# Fitting a minibinder to a leucine patch ringed by arginines

The site posed a problem of mixed chemistry: a binder had to cover a greasy helical surface, rich in leucine, while accommodating the arginines and other polar side chains around it. The target was a transcription factor zinc-finger domain-containing protein from Rhodobacterales, and the design was a 70-residue minibinder.

Target sequence: MIKCPSCAKVNKPAKRVDFTGAKQICPYCKFIWTEPSLALKKHRETRYSRLFDLHELLRERQYKNLENKFNKRVITAQKYSDEIAKLESRDENIEFALETVYAKSI

Starting binder sequence: QTLLERAERERDRTQRRFASVMRRMIRRFDAADEDDEDAIEAAMRDYRILQSLARRLRSIHRLIDELLAQ

In silico complex, binder last:
């Protein structure tokens, strides 16, 4: 729910009027404005979701590559275990950065 | 300038670089066709840079927390 800054009537957010999704047109008085809460929140949520999707995909590829090396006997069980621990530490670091930079830095 | 102020500036610089590399990684991946292995490799290189920046960022936050606890 958003309020028109010109006529003060409360409305549901309009469909995307521009590429940001934050531009609004009042259905009553036709006043046009940029709704700051939609621009900032939606933009952050979309990038955050996309970045998590890519993180999950790319880390899975790293784990699969490591598993393949172990299955083909290119590395020992000890080396495999050591490399898994490194990947887990990197996952923790990335998730920390995502939370501090994009989800919780405001 | 204090050690805390230096750490805070380095945190801000690292955050800006993390965001820039992240945007580049997303652009490269989203522009690529499904079978474009060169684009996937470029995204993986950016991902490794992000992992390094994330480790540095976590270390800087620990330092800032320690300095604030004094």

Every structure here was computed, and every binding outcome was a prediction from a modelled interface rather than a measurement.

At the start, binder helix 1 laid hydrophobic side chains against target Leu51, Leu54, Leu57 and Leu98. Helix 2 ran from target Arg61 and Gln62 across to Glu92 and Phe96. Each round mutated the current lead, meaning the best design so far, beginning with this one.

## Round 1: M25Y

Were the binder to take on M25Y, the predicted result would be a large loss of binding. Binder Met25, in helix 1, had rested against target Leu54, whereas the tyrosine variant could not be placed reliably on the target. A rigid ring may have been unable to fit where flexible methionine did. The mutation was dropped.

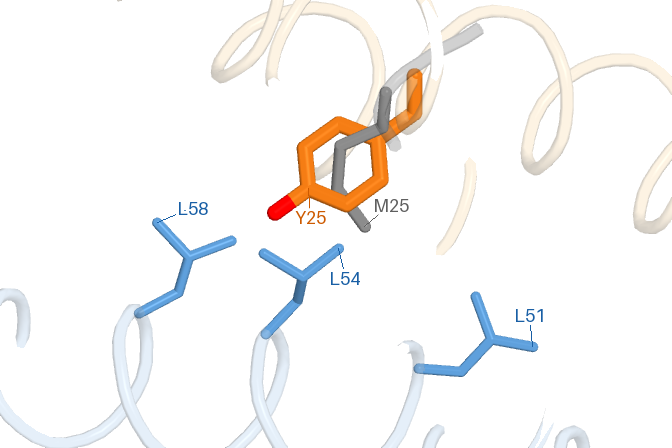
M25Y, with the old side chain in gray, the new one in orange, and target Leu51, Leu54 and Leu58 in blue. Dashes in these pictures mark polar contacts in a single prediction; the text follows the consensus of the predictions, so the two can differ.

## Round 2: F29Y

Predicted binding to the target under F29Y was improved. Binder Phe29, in helix 1, had covered target Leu54 and Leu57. Tyrosine kept both contacts and reached target Arg50 as well, while binder Arg23 settled against target Arg47. A ring with a polar tip plausibly suited this boundary between leucines and charged rim. This variant became the current lead.

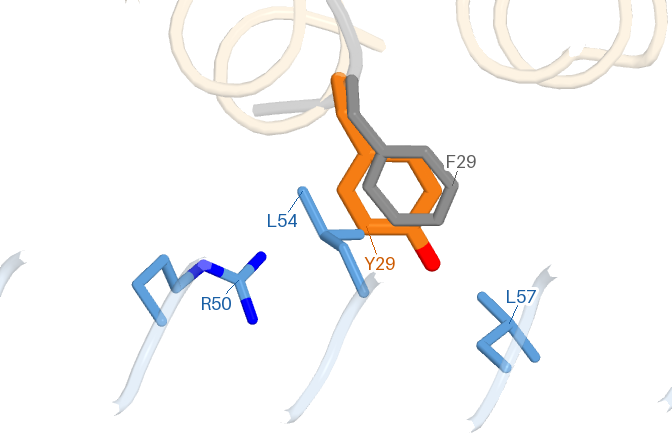
F29Y beside target Arg50, Leu54 and Leu57.

## Round 3: R58Q

The short version for R58Q: binding was predicted to be worse. In helix 2, binder Arg58 had formed a salt bridge with target Glu92, hydrogen-bonded to Asn93, and lain against Asn93 and Phe96. Glutamine retained only the Phe96 contact, probably because a shorter, neutral side chain could not replace those polar interactions. Arg58 stayed.

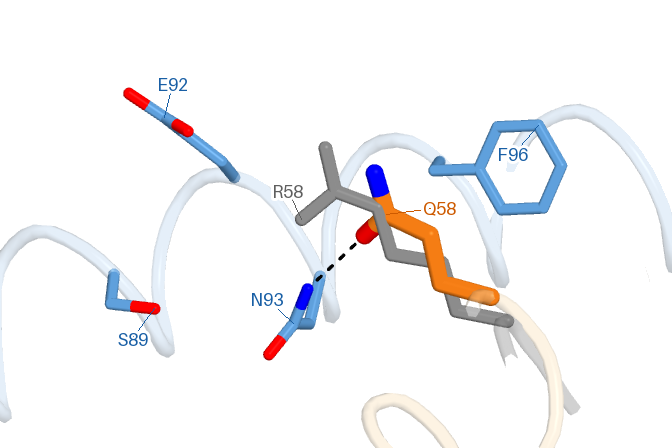
R58Q with target Ser89, Glu92, Asn93 and Phe96.

## Round 4: R48A

Note: R48A was expected to weaken the complex with the target. Binder Arg48, in helix 2, had only grazed target Gln62, and alanine made no lasting contact. Elsewhere, binder Arg23 lost its packing against target Arg47, and target Ile94 lost binder Gln51 but gained binder Phe18. So slight a direct contact did not explain the loss, which may have been indirect. Arg48 was kept.

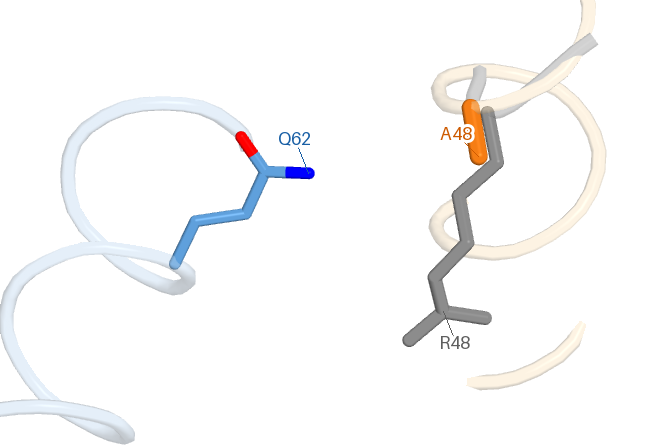
R48A near target Gln62.

## Round 5: R23F

With R23F in the binder, the predicted result was essentially no change in binding. Binder Arg23, in helix 1, had leaned on target Arg47 despite their shared positive charge. Phenylalanine kept that contact without the charge, although binder Met22 lost touch with the same arginine. The repulsion seemed to cost little, or its relief was offset. The current lead stood.

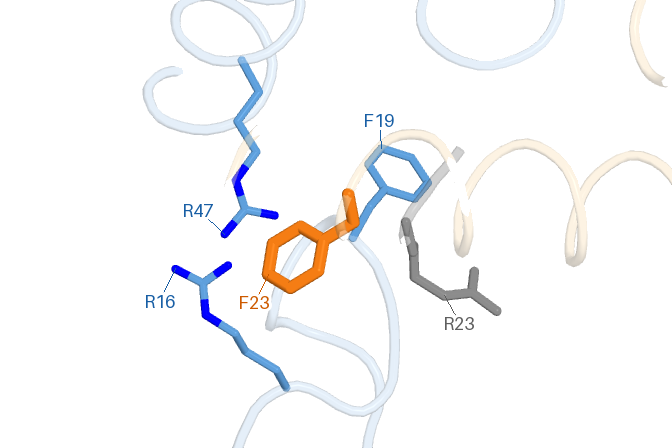
R23F with target Arg16, Phe19 and Arg47.

## Round 6: Y47W

Modelled binding under Y47W was severely impaired. From helix 2, binder Tyr47 had hydrogen-bonded to target His55 and nestled among His55, Leu58, Arg59 and Gln62. No trustworthy complex emerged with tryptophan. The indole is larger and lacks the hydroxyl, so it may have spoiled both the fit and the hydrogen bond. Tyr47 was retained.

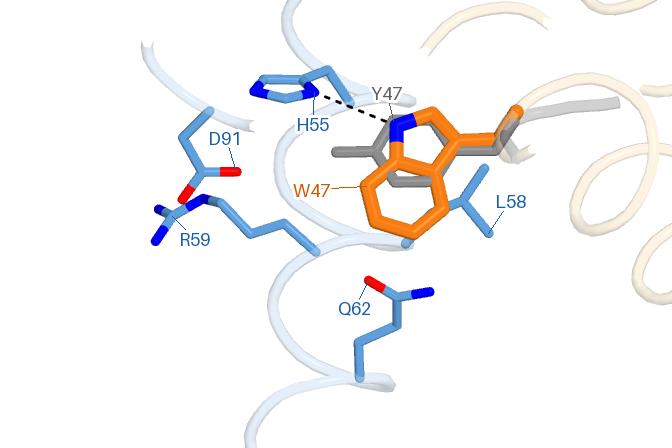
Y47W among target His55, Leu58, Arg59, Gln62 and Asp91.

## Round 7: H61Y

The short version for H61Y: little or no change in predicted binding. Binder His61, late in helix 2, had touched target Phe96. Tyrosine held that contact and extended to target Thr100, while binder Met22 again parted from target Arg47. Covering more surface at this edge apparently brought no net benefit, and the mutation was not carried forward.

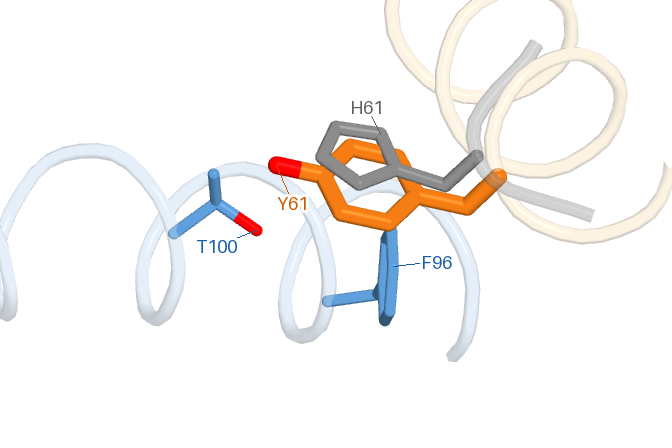
H61Y next to target Phe96 and Thr100.

## Round 8: D30E/Y47R/A54V

Note: D30E/Y47R/A54V was expected to weaken the complex greatly. Binder Asp30, in helix 1, had formed a salt bridge with target Arg50. In helix 2, Tyr47 had bonded to target His55, and Ala54 had sat against target Asn93 and Ile94. The variant had no dependable bound arrangement. Putting arginine beside target Arg59 was one possible cause, but the three effects could not be separated. None was kept.

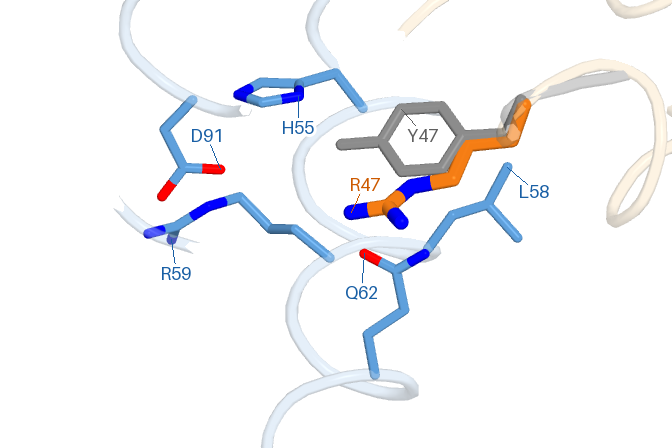
Y47R, laid onto the earlier design's pose, with target His55, Leu58, Arg59 and Gln62.

## Round 9: R23V/D30R/R55V

Were the binder to adopt R23V/D30R/R55V, a large loss of binding would be expected. In helix 1, Val23 scarcely reached target Arg47, and Arg30 put a like charge against target Arg50 where aspartate had formed a salt bridge. In helix 2, Val55 met target Asn93 more fully than arginine had, but binder Arg58 lost its bridge to target Glu92. Binder Tyr29 also left target Arg50. The charge reversal was a reasonable suspect, though not isolated, and all three were discarded.

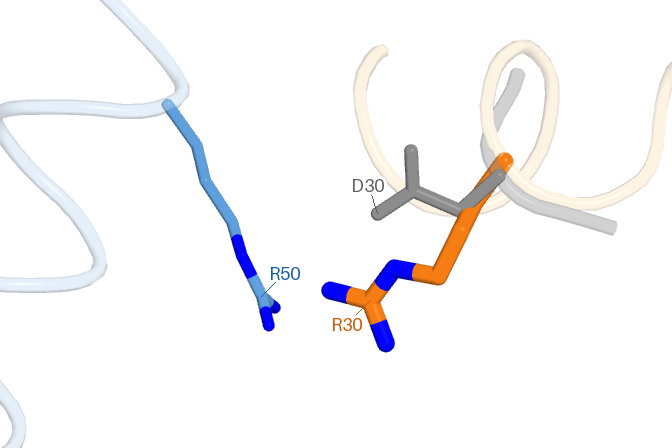
D30R facing target Arg50.

## Round 10: R23Y

Computed binding under R23Y was roughly preserved. Like phenylalanine before it, tyrosine at this helix 1 position lay against target Arg47 and removed the pairing of positive charges. The two aromatic results together suggested a tolerant position whose charge mattered little. The current lead kept Arg23.

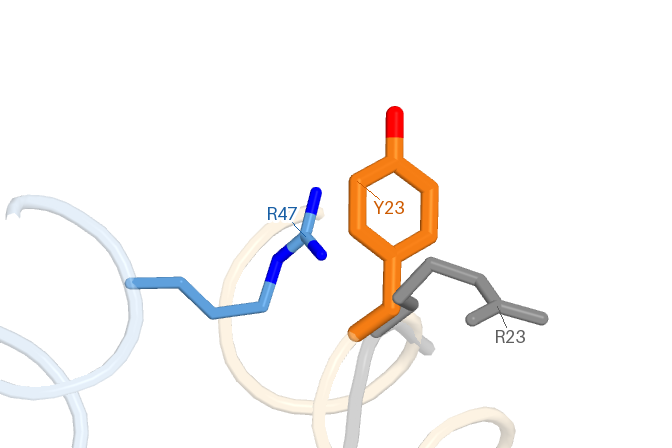
R23Y alongside target Arg47.

## Round 11: Y29L

The short version for Y29L: much worse predicted binding. Binder Tyr29 had spanned target Arg50, Leu54 and Leu57 from helix 1, and with leucine the binder's placement became uncertain. Since both phenylalanine and tyrosine had supported a complex, the position seemed to need the reach and flat face of a ring, beyond hydrophobicity alone. Tyr29 remained.

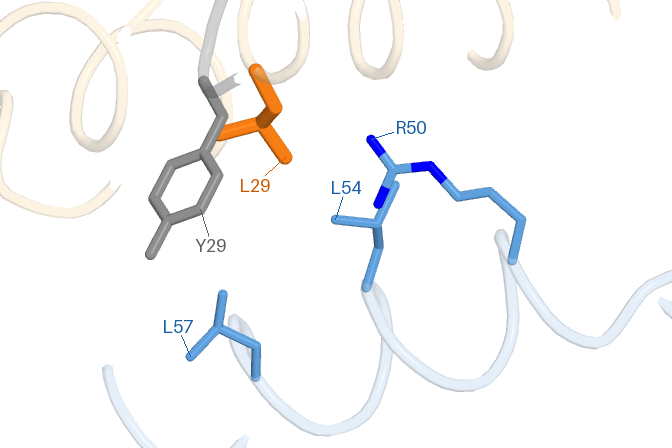
Y29L with target Arg50, Leu54 and Leu57.

## Round 12: I26V/A54Y/L57V

Note: I26V/A54Y/L57V was expected to leave the complex far weaker. Binder Ile26, in helix 1, had contacted target Arg50 and Leu51. In helix 2, Ala54 had fitted against target Asn93 and Ile94, while Leu57 had brushed target Phe96 and Ala97. The variant gave no reliable structure of the complex. Tyrosine in place of alanine may have wedged the partners apart, although either valine could have contributed. The set was dropped.

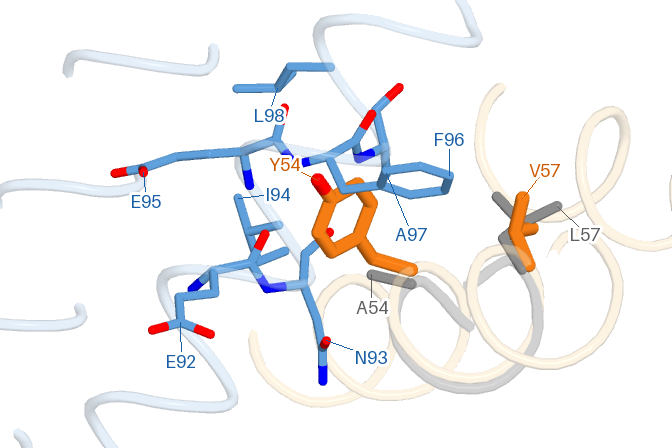
A54Y and L57V, laid onto the earlier design's pose, with target residues Glu92 through Leu98.

## Round 13: Q51I

With Q51I in the binder, the computed result was a large loss of binding. Binder Gln51, in helix 2, had hydrogen-bonded to target Gln62 while lying against Arg90 and Ile94. Isoleucine preserved the packing but could not make the bond, and binder Arg23 also drew away from target Arg47. Depriving the target's amide of a partner probably carried a heavy cost. Gln51 stayed.

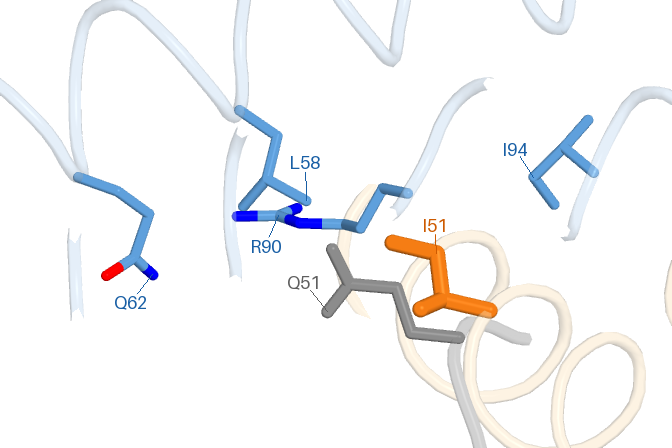
Q51I among target Leu58, Gln62, Arg90 and Ile94.

## Round 14: Q15D/M22A/L68E

Binding under Q15D/M22A/L68E was predicted to improve. In helix 1, binder Asp15 skimmed target Val101 just as glutamine had, and Ala22 kept methionine's contact with target Leu51 while giving up Arg47. Position 68, in helix 2, made no steady contact as either leucine or glutamate. Binder Phe18 gained target Ile94, but it had also done so in neutral and losing rounds.

These contacts did not explain the gain. Added negative charge may have suited the arginine-rich site, but no single mutation could be credited. All three entered the current lead.

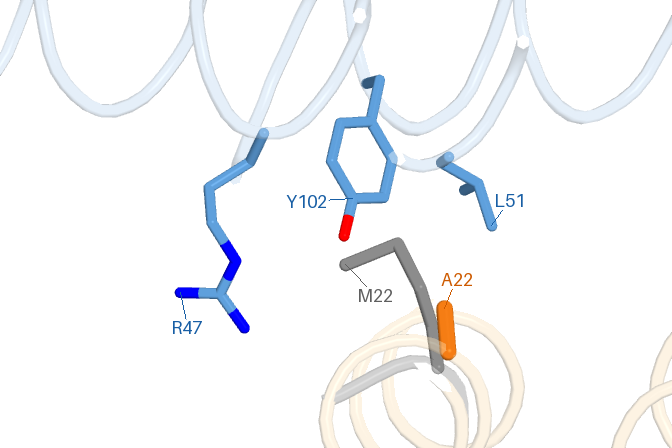
M22A with target Arg47, Leu51 and Tyr102.

## Round 15: A54K

The short version for A54K: binding was expected to be far worse. Binder Ala54 had tucked its methyl group from helix 2 against target Asn93 and Ile94, and the lysine variant found no convincing placement. This single mutation suggested that there was little room here, consistent with the valine and tyrosine combinations of rounds 8 and 12. Ala54 was kept.

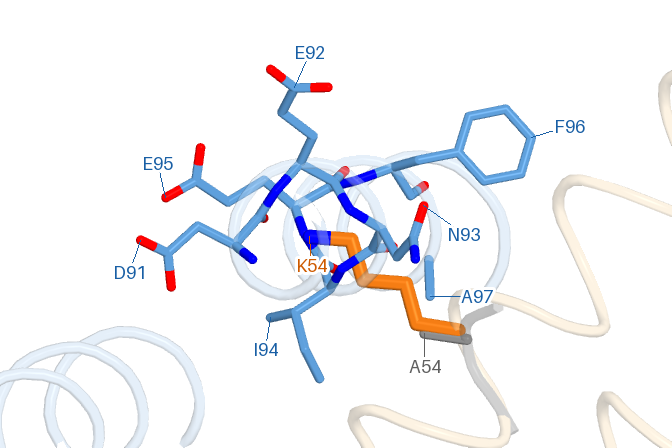
A54K, laid onto the earlier design's pose, with target residues Asp91 through Ala97.

## Round 16: R58N

Note: R58N was expected to weaken the complex. Asparagine in helix 2 kept the hydrogen bond to target Asn93 but lost the Glu92 salt bridge and the packing against Asn93 and Phe96. Elsewhere, target Lys104 paired with binder Asp15 but also approached the like charge of binder Arg11. Both amides tried here had kept only part of arginine's role, suggesting that its length and charge were useful together. Arg58 remained.

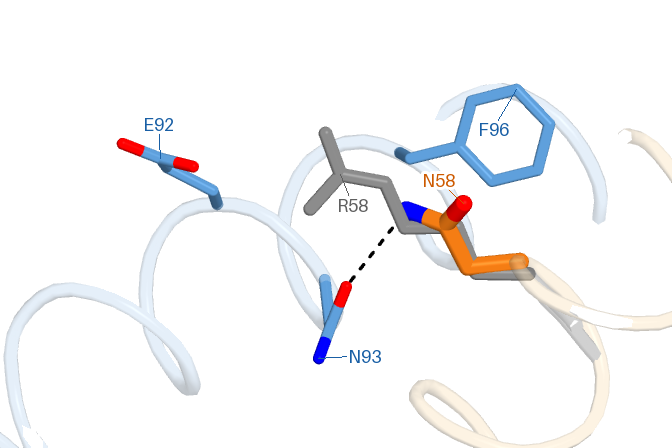
R58N beside target Glu92, Asn93 and Phe96.

## Round 17: Q51L

Were the binder to take on Q51L, the predicted result would be a steep loss of binding. Leucine, like isoleucine, maintained this helix 2 position's contacts with target Arg90 and Ile94 but forfeited the hydrogen bond to Gln62. Binder Tyr47 also slipped off target Arg59. The missing bond was common to both hydrophobic replacements, making it the likeliest cause. The mutation was rejected.

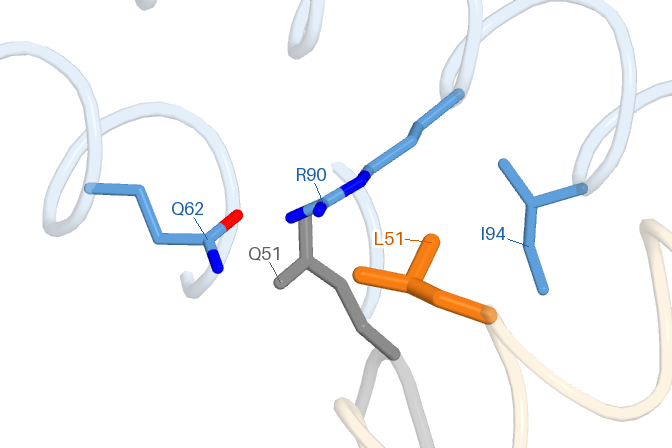
Q51L with target Gln62, Arg90 and Ile94.

## Round 18: I26L

Modelled binding to the target under I26L was improved. Binder Ile26, in helix 1, had touched target Arg50, Leu51 and Leu54 in the current lead. Leucine kept the first two and exchanged Leu54 for Arg47. Moving the branch point away from the backbone may have fitted the arginines' aliphatic stems better, and leucine also generally favors a helix. The mutation was carried forward.

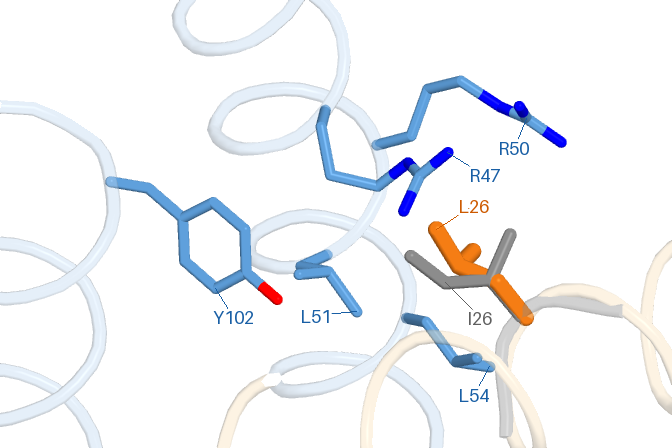
I26L among target Arg47, Arg50, Leu51, Leu54 and Tyr102.

## What this target wants from a binder

The best design came from round 18 and carried Q15D/M22A/I26L/F29Y/L68E. Its predicted binding was far better than that of the start, and its interface was modelled with confidence.

Final binder sequence: QTLLERAERERDRTDRRFASVARRMLRRYDAADEDDEDAIEAAMRDYRILQSLARRLRSIHRLIDELEAQ

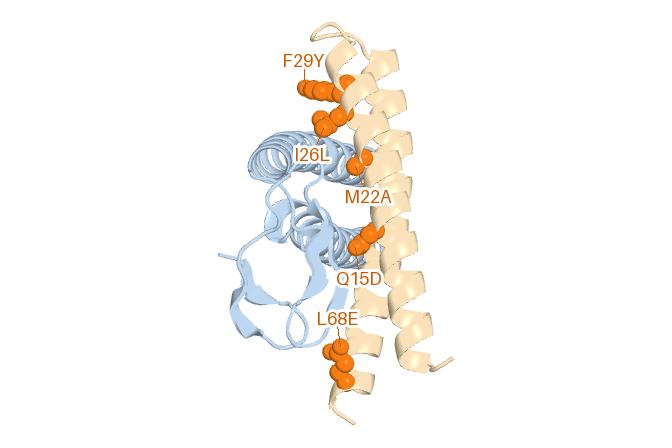
The whole final complex, with the target in pale blue, the binder in pale orange, and side chains that differ from the start as orange spheres.

On binder helix 1, the predictions favored an aromatic ring at position 29 over target Leu54 and Leu57. Tyrosine did best, although its added Arg50 contact was absent from the final model. Leucine was preferred to isoleucine at 26, and Asp15 and Ala22 were favored as a group with Glu68 of helix 2. Met25 was better left on target Leu54 than enlarged to tyrosine.

On binder helix 2, the predictions favored specific polar partners: Tyr47 for target His55, Gln51 for target Gln62, and Arg58 for target Glu92 and Asn93. They also favored a small alanine at 54 and, for unclear reasons, arginine over alanine at 48. Binder Phe18, Ile40 and Met44 supplied further packing, while Asp30 and Glu37 formed salt bridges with target Arg50 and Arg61, respectively, but none of these was tested alone.

The predictions argued against extra bulk at binder positions 25, 47 and 54, loss of the ring at 29, aliphatic replacements at 51, shorter neutral residues at 58 and, less certainly, positive charge at 30. Aromatic substitutions at 23 and 61 were tolerated but brought no clear predicted gain.